# Fitting an antibody to HspR

A glutamate at the end of a helix, surrounded by heavy-chain side chains, marks this site on the MerR-type helix-turn-helix domain of HspR, a putative heat shock protein from Streptomyces coelicolor.

Target: VYVISVAAQLSGLHPQTLRQYDRLGLVSPDRTAGRGRRYSARDIELLRQVQQLSQDEGINLAGIKRIIEL

Starting antibody Fv: VH: QVQLVQSGAEVKKPGSSVKVSCKASGGTSTFRNANWVRQAPGQGLEWMGGISLTYGLANYAQKFQGRVTITADKSTSTAYMELSSLRSEDTAVYYCARKERVGFRTTSGLYVWGQGTTVTVSS VL: QSVLTQPPSASGTPGQRVTISCSGSSSDFADLLVNWYQQLPGTAPKLLIYDHDERPSGVPDRFSGSKSGTSASLAISGLQSEDEADYYCAAHDTVLHIWVFGGGIKLTVL

Computed backbone of the complex, before any changes:
């Protein structure tokens, strides 16, 4: 598992964006008491997919959910 | 380096529409997103909306919802912005701009800008 | 619908350090990524800072950015005459993909 700073580096997303994704339920990592968010390798794969749609294409949350769920 | 080349200046009457094009040329990176920002004379920058060229999905600033239509043609690497029901306060320079990848991360900012298209709305 | 507030102008002399501010509502601003643009007269804006404090290639390190919970700042050290321009902050919501621009600051180099 990965802490948010490493997950941000591995996914190409800003840590602030990762926190927002968690709050919105788009990608929700496991939480370890006192240490914060823990991201799995599967979480990183999903974050990379979301990063491409969001950052490279500029697709908003609603569009991302539609593309990934289709 | 990738350049965004916009269509030429336009003079329009109130109530009409204008359609501005923005074509990517040069460089090796794919034109995946386009954003439209306008600037009235002596005024600041105002984001109007954007599009994913790959998926054809557009989103708009609330102020322009219903008057602006943003489209794209991926095969020609061209984005378009059409503003309808023009008013004199729509007189502005209209820019297209895009996000760009730096390393493995795309910037949050609008890295590449077109030269701007002056649209003048007068009677 | 966030509003970004910038003072209308600032000035400095060559060699000085100048700080340009940008503020917004605390709830909206916390989720937004800040970028800064320089606009020389008659030209398109140029990206100076993205993601609060990152510089694009070709932007000198005398330009630096920062963000707190309610405001962001652009600092220009070693001020040069060619830095005379308009400076815009912008807030970008990377989830909704909207940008909101501040009103701009005219920087004069005396």
């Amino acid at each position: 598992v990965y802490v948010i700073s490493v997950a941000a580096q591995l996914s190409g997303l800003h840590p602030q964006t990762l926190r927002q994704y968690d709050r919105l339920g788009l990608v929700s990592p496991d939480r370890t008491a006192g240490r914060g968010r823990r991201y799995s390798a599967r979480d990183i794969e999903l974050l990379r997919q979301v990063q491409q749609l969001s950052q490279d294409e500029g697709i908003n949350l609603a569009g991302i959910k539609r593309i990934i769920e289709l | 380096q990738v350049q965004l080349v916009q269509s030429g200046a336009e003079v329009k009457k109130p109530g009409s529409s204008v359609k501005v094009s923005c074509k990517a040329s040069g460089g090796t990176s794919t034109f995946r997103n386009a954003n439209w920002v306008r600037q009235a004379p002596g005024q600041g920058l105002e984001w109007m909306g954007g599009i994913s060229l790959t998926y054809g999905l557009a989103n708009y600033a609330q102020k322009f919802q219903g008057r602006v239509t943003i489209t794209a043609d991926k095969s020609t690497s061209t984005a378009y912005m059409e503003l309808s029901s023009l008013r004199s306060e729509d007189t502005a320079v209209y820019y297209c701009a895009r996000k760009e990848r730096v390393g493995f991360r795309t910037t949050s900012g609008l890295y590449v800008w077109g030269q701007g298209t002056t649209v003048t709305v007068s009677s | 619908q966030s509003v970004l507030t910038q003072p209308p102008s600032a000035s400095g002399t060559p060699g000085q350090r100048v700080t340009i501010s940008c503020s917004g509502s605390s709830s909206d601003f916390a989720d937004l990524l800040v970028n800064w643009y320089q606009q020389l007269p008659g030209t398109a804006p140029k990206l100076l800072i993205y993601d609060h404090d990152e510089r694009p290639s070709g932007v000198p390190d005398r330009f630096s950015g920062s963000k707190s919970g309610t405001s962001a700042s652009l600092a220009i050290s070693g001020l040069q005459s060619e830095d005379e321009a308009d400076y815009y902050c912008a807030a970008h919501d990377t989830v909704l993909h909207i940008w909101v621009f501040g009103g701009g600051i005219k920087l004069t180099v005396l």

All structures and outcomes here are computed, and none has been checked by experiment. Numbering is sequential along each chain. Antibody residues are marked heavy or light, and unmarked residues are the target's. Each design modifies the incumbent, the best so far, and its replacements carry forward only if it outperforms that incumbent.

## Heavy R to Y at position 32, N to V at 59, F to S at 104; light H to L at 97

Heavy R32 salt-bridges that glutamate, E57, and light H97 hydrogen-bonds S54, while the other two only graze the target. What follows from replacing all four?

Prediction: The design underperforms in silico and cannot be placed reliably. Losing both polar interactions is a plausible cause.

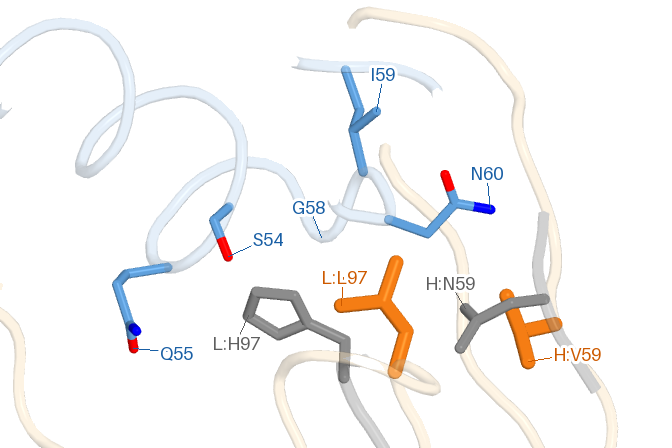
Replacements at light 97 and heavy 59 near S54 and N60, with old side chains gray, new ones orange and target residues blue. These views use one predicted model apiece and draw its polar contacts as dashes; the text follows the consensus of the predictions, so the two can differ.

## Heavy R to G at position 32, N to D at 33; light D to S at 51

The heavy pair contacts D56 and E57, and light D51 rests against H14. How much do these side chains matter?

Prediction: The design holds level. Heavy G32 and light S51 keep little contact, but heavy D33 bonds backbone to backbone with D56. The heavy R32 salt bridge appears dispensable here.

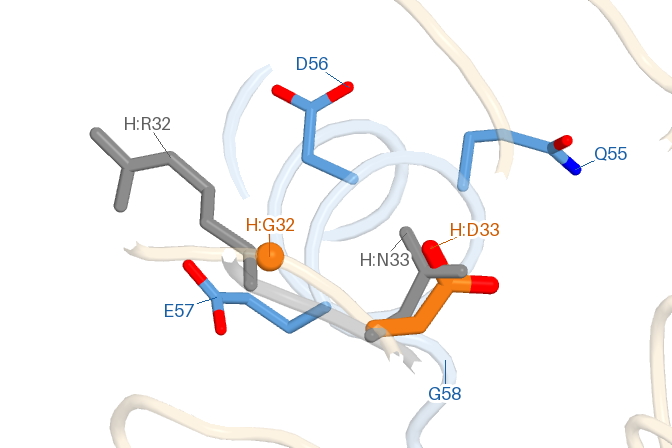
Replacements at heavy 32 and 33 beside D56 and E57.

## Heavy F to L at position 104, R to F at 105; light T to V at 94, H to R at 97

The heavy pair skims G12, light T94 hydrogen-bonds T17, and light H97 sits against S54, G58 and I59. How does the site respond?

Prediction: This combination underperforms in silico. Its placement is uncertain, so contacts cannot explain why.

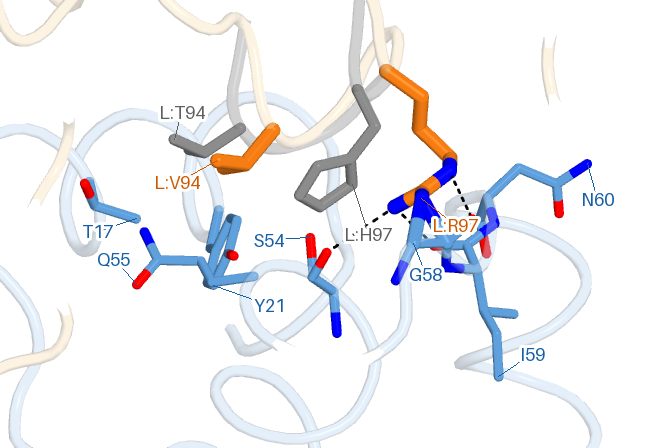
Replacements at light 94 and 97 near T17 and S54.

## Heavy Y to A at position 55, R to N at 101; light D to S at 51, H to L at 52

Heavy Y55 covers L53, I59 and I67, heavy R101 salt-bridges D56, and the light pair meets H14. What do smaller side chains bring?

Prediction: In silico, they underperform, leaving no dependable pose. Stripping hydrophobic cover and a charge pair together may cost too much.

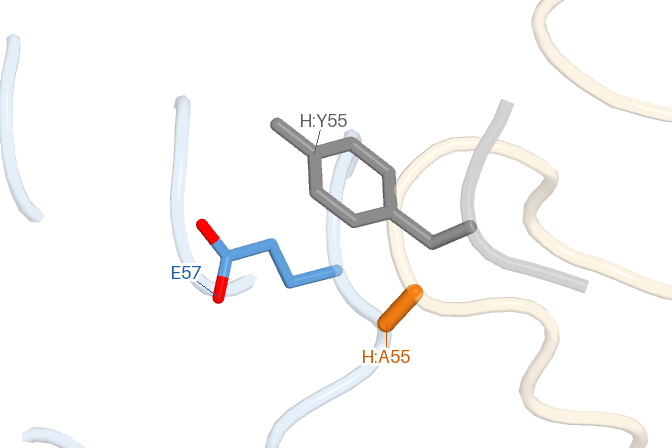
Heavy Y to A at position 55 near E57, with the old binder laid onto the new pose.

## Light H to N at position 52, T to V at 94, H to Q at 97

These side chains hydrogen-bond Q16, T17 and S54, respectively. What happens with two amides and a valine?

Prediction: The design outperforms the start in silico and becomes the incumbent. Light N52 and light Q97 keep their bonds, the latter also reaching N60, while light V94 packs against T17. A closer fit may be responsible, though no replacement is isolated.

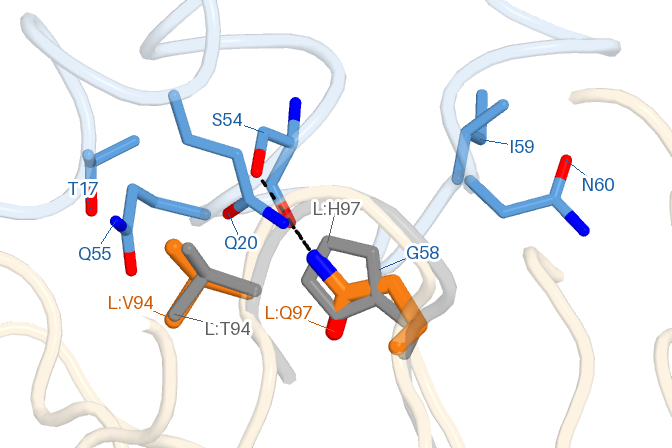
Replacements at light 94 and 97 near T17, S54 and N60.

## Heavy K to R at position 99; light N to H at 52, Q to R at 97

These residues hydrogen-bond Q55, Q16 and S54, respectively. Can larger donors do the same work?

Prediction: They underperform by a wide margin in silico, with no trustworthy pose. Both designs with light R97 lose, suggesting that its bulk or charge suits the G58 loop poorly.

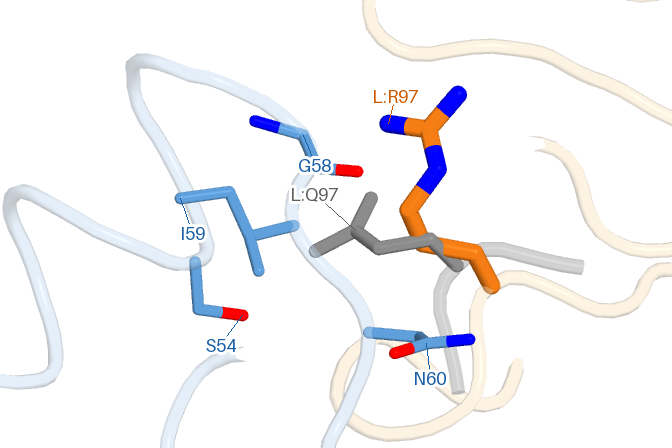
Light Q to R at position 97 beside S54 and G58.

## Heavy R to K at position 32; light V to P at 94, Q to Y at 97

Heavy R32 pairs with E57, light V94 touches T17, and light Q97 bonds to S54. How do a lysine and two rings compare?

Prediction: They roughly tie. The salt bridge and light 97's hydrogen bonds vanish, but all three positions retain packing, which may suffice.

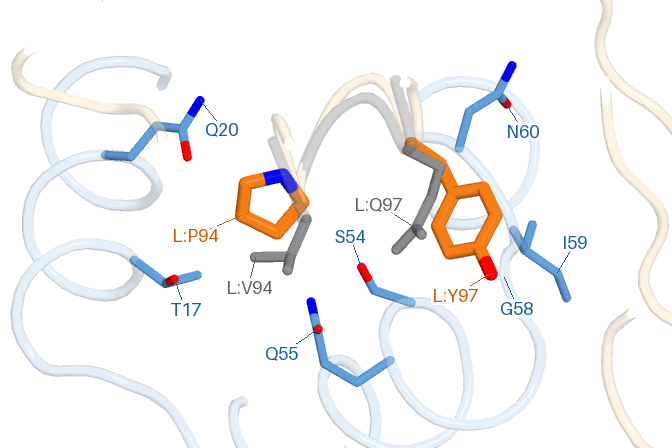
Replacements at light 94 and 97 near T17, G58 and N60.

## Heavy L to I at position 53, R to F at 105; light V to I at 95, L to R at 96

Light V95 nestles among Q20, Y21, L24 and L61, heavy R105 touches G12, and the others are peripheral. Does the balance move?

Prediction: Hardly at all. Light I95 keeps the same partners and heavy F105 adds Q9, while light Q97 loses a bond to S54. Gains and losses may cancel.

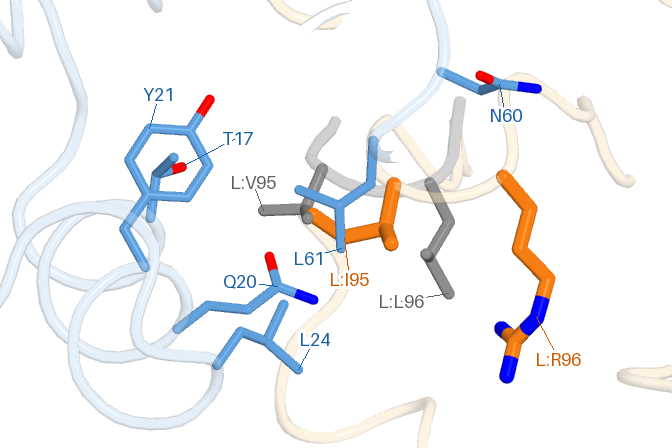
Replacements at light 95 and 96 near Y21, N60 and L61.

## Heavy T to H at position 54; light D to A at 31, L to N at 33

Heavy T54 hydrogen-bonds E57, light D31 salt-bridges R23, and light L33 lies against H14 and Q16. What comes of exchanging them?

Prediction: The design underperforms in silico. The pose shifts, heavy H54 merely brushes E57, light A31 meets H14, and light N33 disengages. Any of the lost interactions could matter.

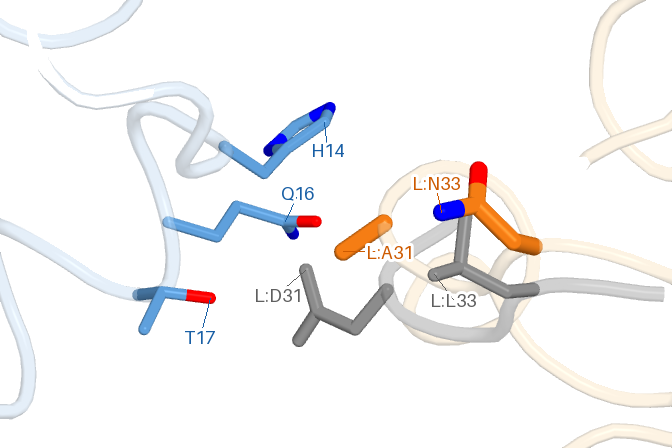
Replacements at light 31 and 33 near H14 and Q16, with the old binder laid onto the new pose.

## Heavy T to H at position 107; light V to I at 95, Q to N at 97

Heavy T107 grazes Q55, light V95 occupies the Y21 patch, and light Q97 bonds to S54. Does side-chain length matter here?

Prediction: Performance is about unchanged. Light I95 preserves the packing, and the shorter light N97 bonds to G58's backbone, perhaps compensating for leaving S54.

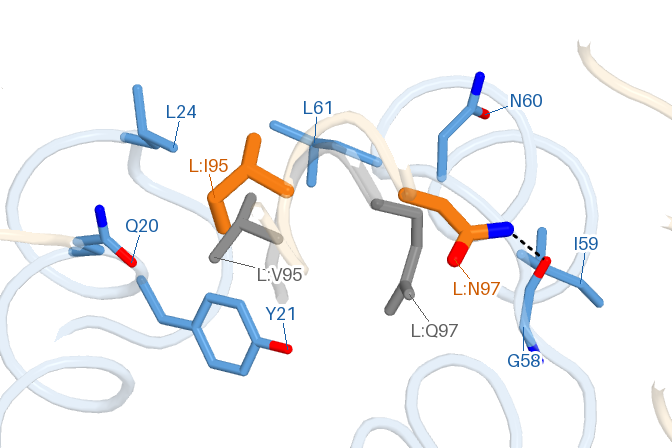
Replacements at light 95 and 97 near Y21 and G58.

## Heavy R to Y at position 32, I to H at 51; light D to L at 31

Heavy R32 and light D31 salt-bridge E57 and R23, and heavy I51 skims E57. Can neutral residues stand in?

Prediction: Together they underperform in silico. Light L31 lies against Q20 and R23, but both heavy positions lose touch, and heavy N33 loses its D56 bond. Since either bridge goes harmlessly in some settings, this wider disturbance may be the cause.

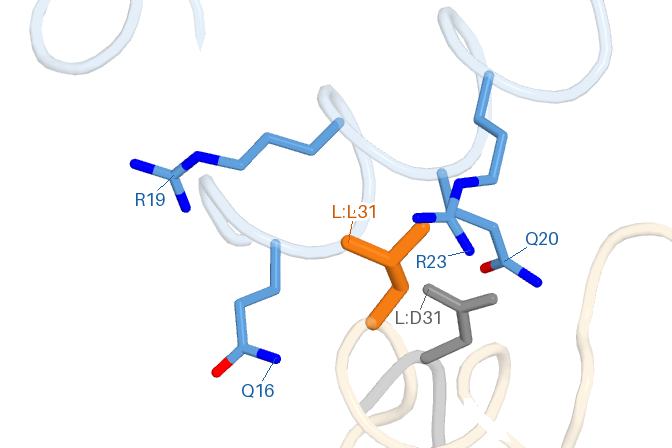
Light D to L at position 31 beside Q20 and R23.

## Heavy Y to K at position 55; light D to W at 31, L to S at 32, N to H at 52

Heavy Y55 covers the I59 patch, light D31 pairs with R23, and the other two bond to Q16. What does this reshuffle yield?

Prediction: It yields a draw. Heavy K55 salt-bridges E57 while still touching I59 and I67, and light W31 spreads over R19, Q20 and R23. These contacts probably offset those lost.

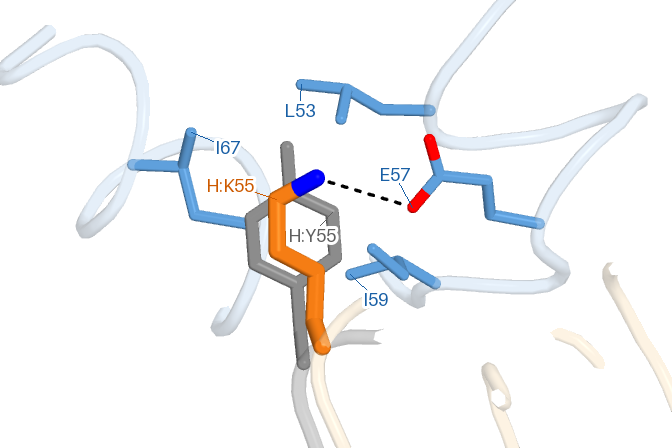
Heavy Y to K at position 55 among E57, I59 and I67.

## Light L to T at position 32, V to F at 94, Q to V at 97

Light L32's backbone bonds to Q16, light V94 meets T17, and light Q97 bonds to S54. How does a more hydrophobic third loop fare?

Prediction: It underperforms in silico. Light T32 keeps its bond and light F94 adds Q55, but light V97 leaves S54. Tyrosine's earlier tie suggests that losing S54 is not the whole explanation.

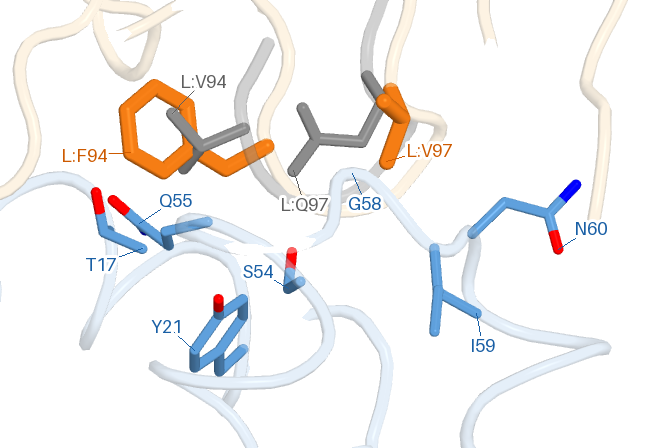
Replacements at light 94 and 97 near T17, S54 and Q55.

## Heavy L to Y at position 57, R to S at 101, T to R at 107; light N to L at 52

Heavy L57 touches I59, heavy R101 salt-bridges D56, heavy T107 grazes Q55, and light N52 bonds to Q16. What is the net effect?

Prediction: The design matches the incumbent. Heavy Y57 extends to G63 and I67, and heavy S101 hydrogen-bonds D56, possibly balancing the lost bridge and Q16 bond.

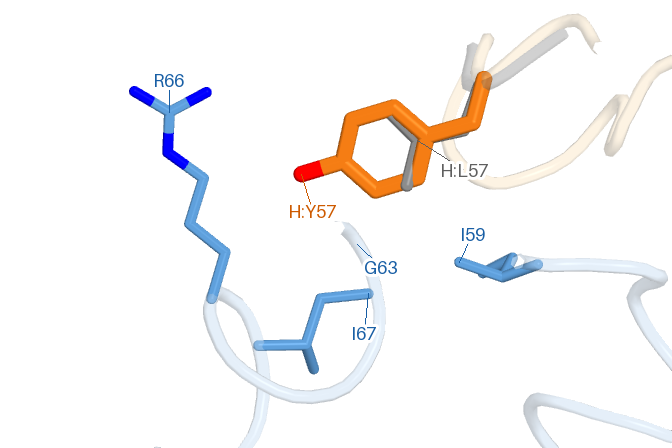
Heavy L to Y at position 57 near I59, G63 and I67.

## Heavy R to H at position 105; light L to N at 33, N to S at 52

Heavy R105 touches G12, light L33 covers H14 and Q16, and light N52 bonds to Q16. Do these polar alternatives suit the surface?

Prediction: The trio underperforms in silico. Heavy H105 bonds to G12's backbone, but both light positions disengage. A second loss with light N33 suggests that leucine's packing matters.

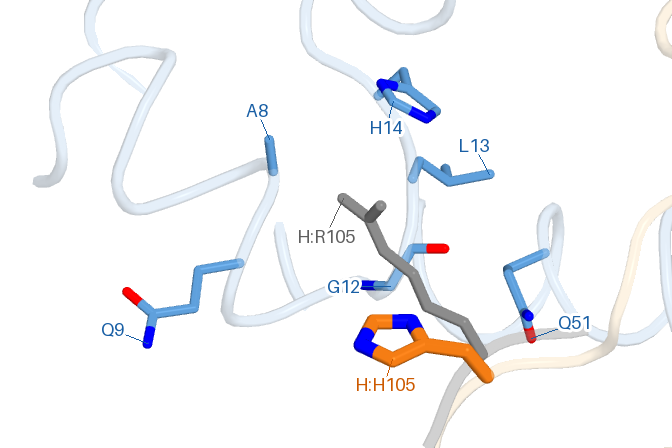
Heavy R to H at position 105 near G12 and H14.

## Light L to N at position 32, V to I at 95, Q to N at 97

These residues contact Q16, the Y21 patch and S54, respectively. What changes when all three are replaced?

Prediction: The outcome is level. Light I95 and light N97 behave as before, and light N32 keeps the Q16 bond, presumably because its backbone makes it.

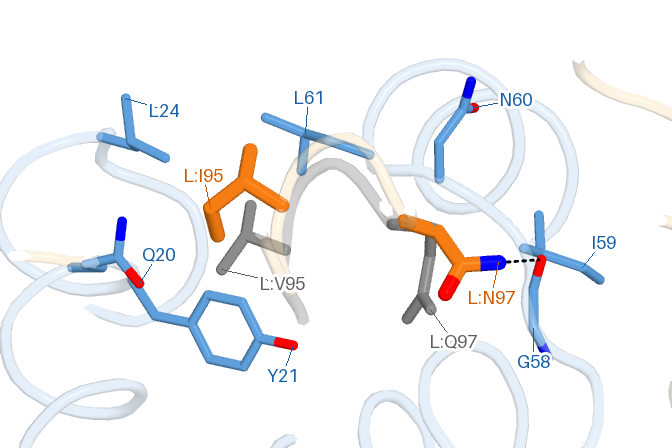
Replacements at light 95 and 97 near L24, G58 and L61.

## Heavy F to V at position 104; light V to I at 95, L to G at 96

Heavy F104 lacks a lasting contact, light V95 sits on the Y21 patch, and light L96 brushes N60. Does trimming the periphery register?

Prediction: This design outperforms in silico and takes over as incumbent. Contacts change little, though heavy K99 gains a bond to Q55's backbone. Light I95 has previously only tied, so reduced bulk or glycine's flexibility may be helping.

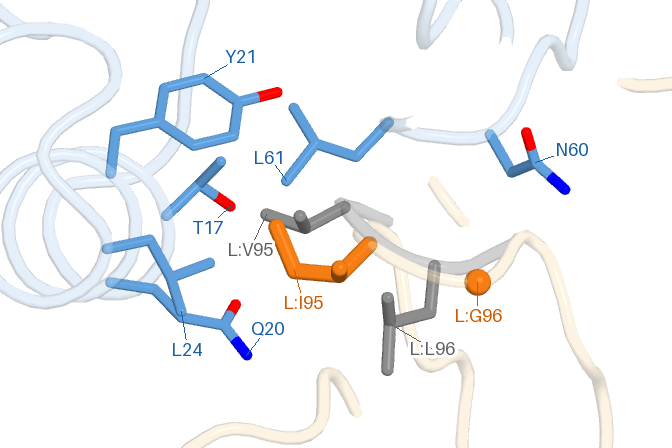
Replacements at light 95 and 96 near Y21, N60 and L61.

## Heavy V to F at position 104, R to F at 105; light H to Y at 92, I to V at 95

The heavy pair lies by G12, light H92 grazes Q55, and light I95 covers the Y21 patch. What do two reversions and two new aromatics deliver?

Prediction: They outperform in silico and carry forward. Heavy F105 lies across L10, S11, G12 and Q51, while light Y92 packs against Q55 and hydrogen-bonds it. Both plausibly contribute, although heavy F105 has appeared before without a gain.

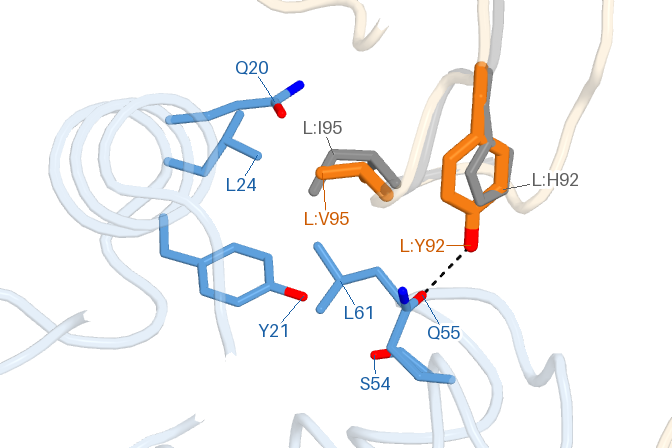
Replacements at light 92 and 95 near Q55 and Y21.

## Light A to V at position 30, N to L at 52, V to T at 94

Light A30's backbone and light N52's side chain bond to Q16, and light V94 touches T17. How do these swaps fare?

Prediction: In silico, the design underperforms. Light V30 and light T94 keep their contacts, but Q16 loses bonds from light 52 and light K67. Light L52 appeared in an earlier tie, so the combined losses may be responsible.

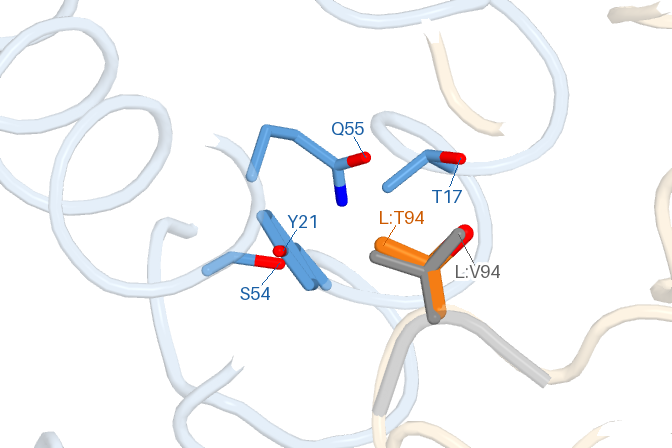
Light V to T at position 94 beside T17 and S54.

## What the target wants

The best design is the one that introduces light Y92, and it far outperforms the start in silico. It also carries heavy F105 and light N52, V94, G96 and Q97.

Final design: VH: QVQLVQSGAEVKKPGSSVKVSCKASGGTSTFRNANWVRQAPGQGLEWMGGISLTYGLANYAQKFQGRVTITADKSTSTAYMELSSLRSEDTAVYYCARKERVGFFTTSGLYVWGQGTTVTVSS VL: QSVLTQPPSASGTPGQRVTISCSGSSSDFADLLVNWYQQLPGTAPKLLIYDNDERPSGVPDRFSGSKSGTSASLAISGLQSEDEADYYCAAYDVVGQIWVFGGGIKLTVL

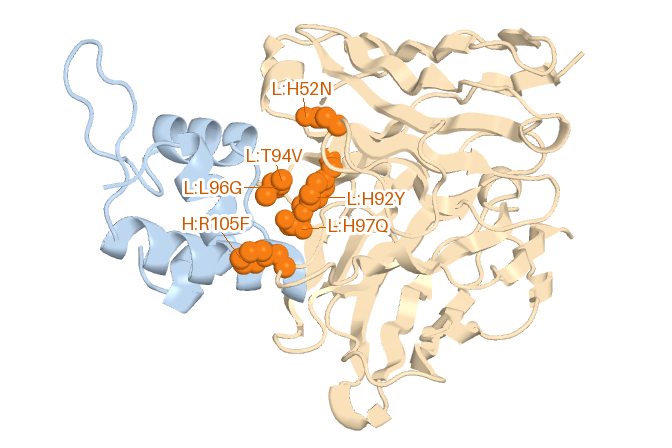
The final complex, target pale blue and binder pale orange, with side chains that differ from the start as orange spheres.

The predictions favor polar partners for Q55, D56 and E57, supplied by heavy N33, S52, T54, K99, R101 and T106 and by light Y92. They favor nonpolar cover nearby: heavy 55 and 57 over I59, heavy F105 by L10, light V94 on T17, and valine or isoleucine at light 95 against Y21, with glycine next door. Q16 is best served by backbone bonds from light 30 to 32, leucine at light 33 and an amide at light 52. Glutamine suits light 97, where asparagine and tyrosine are tolerated.

The predictions disfavor arginine or aliphatic residues at light 97, asparagine at light 33 and tyrosine at heavy 32. Each was tried only alongside other replacements, so these warnings remain inferences.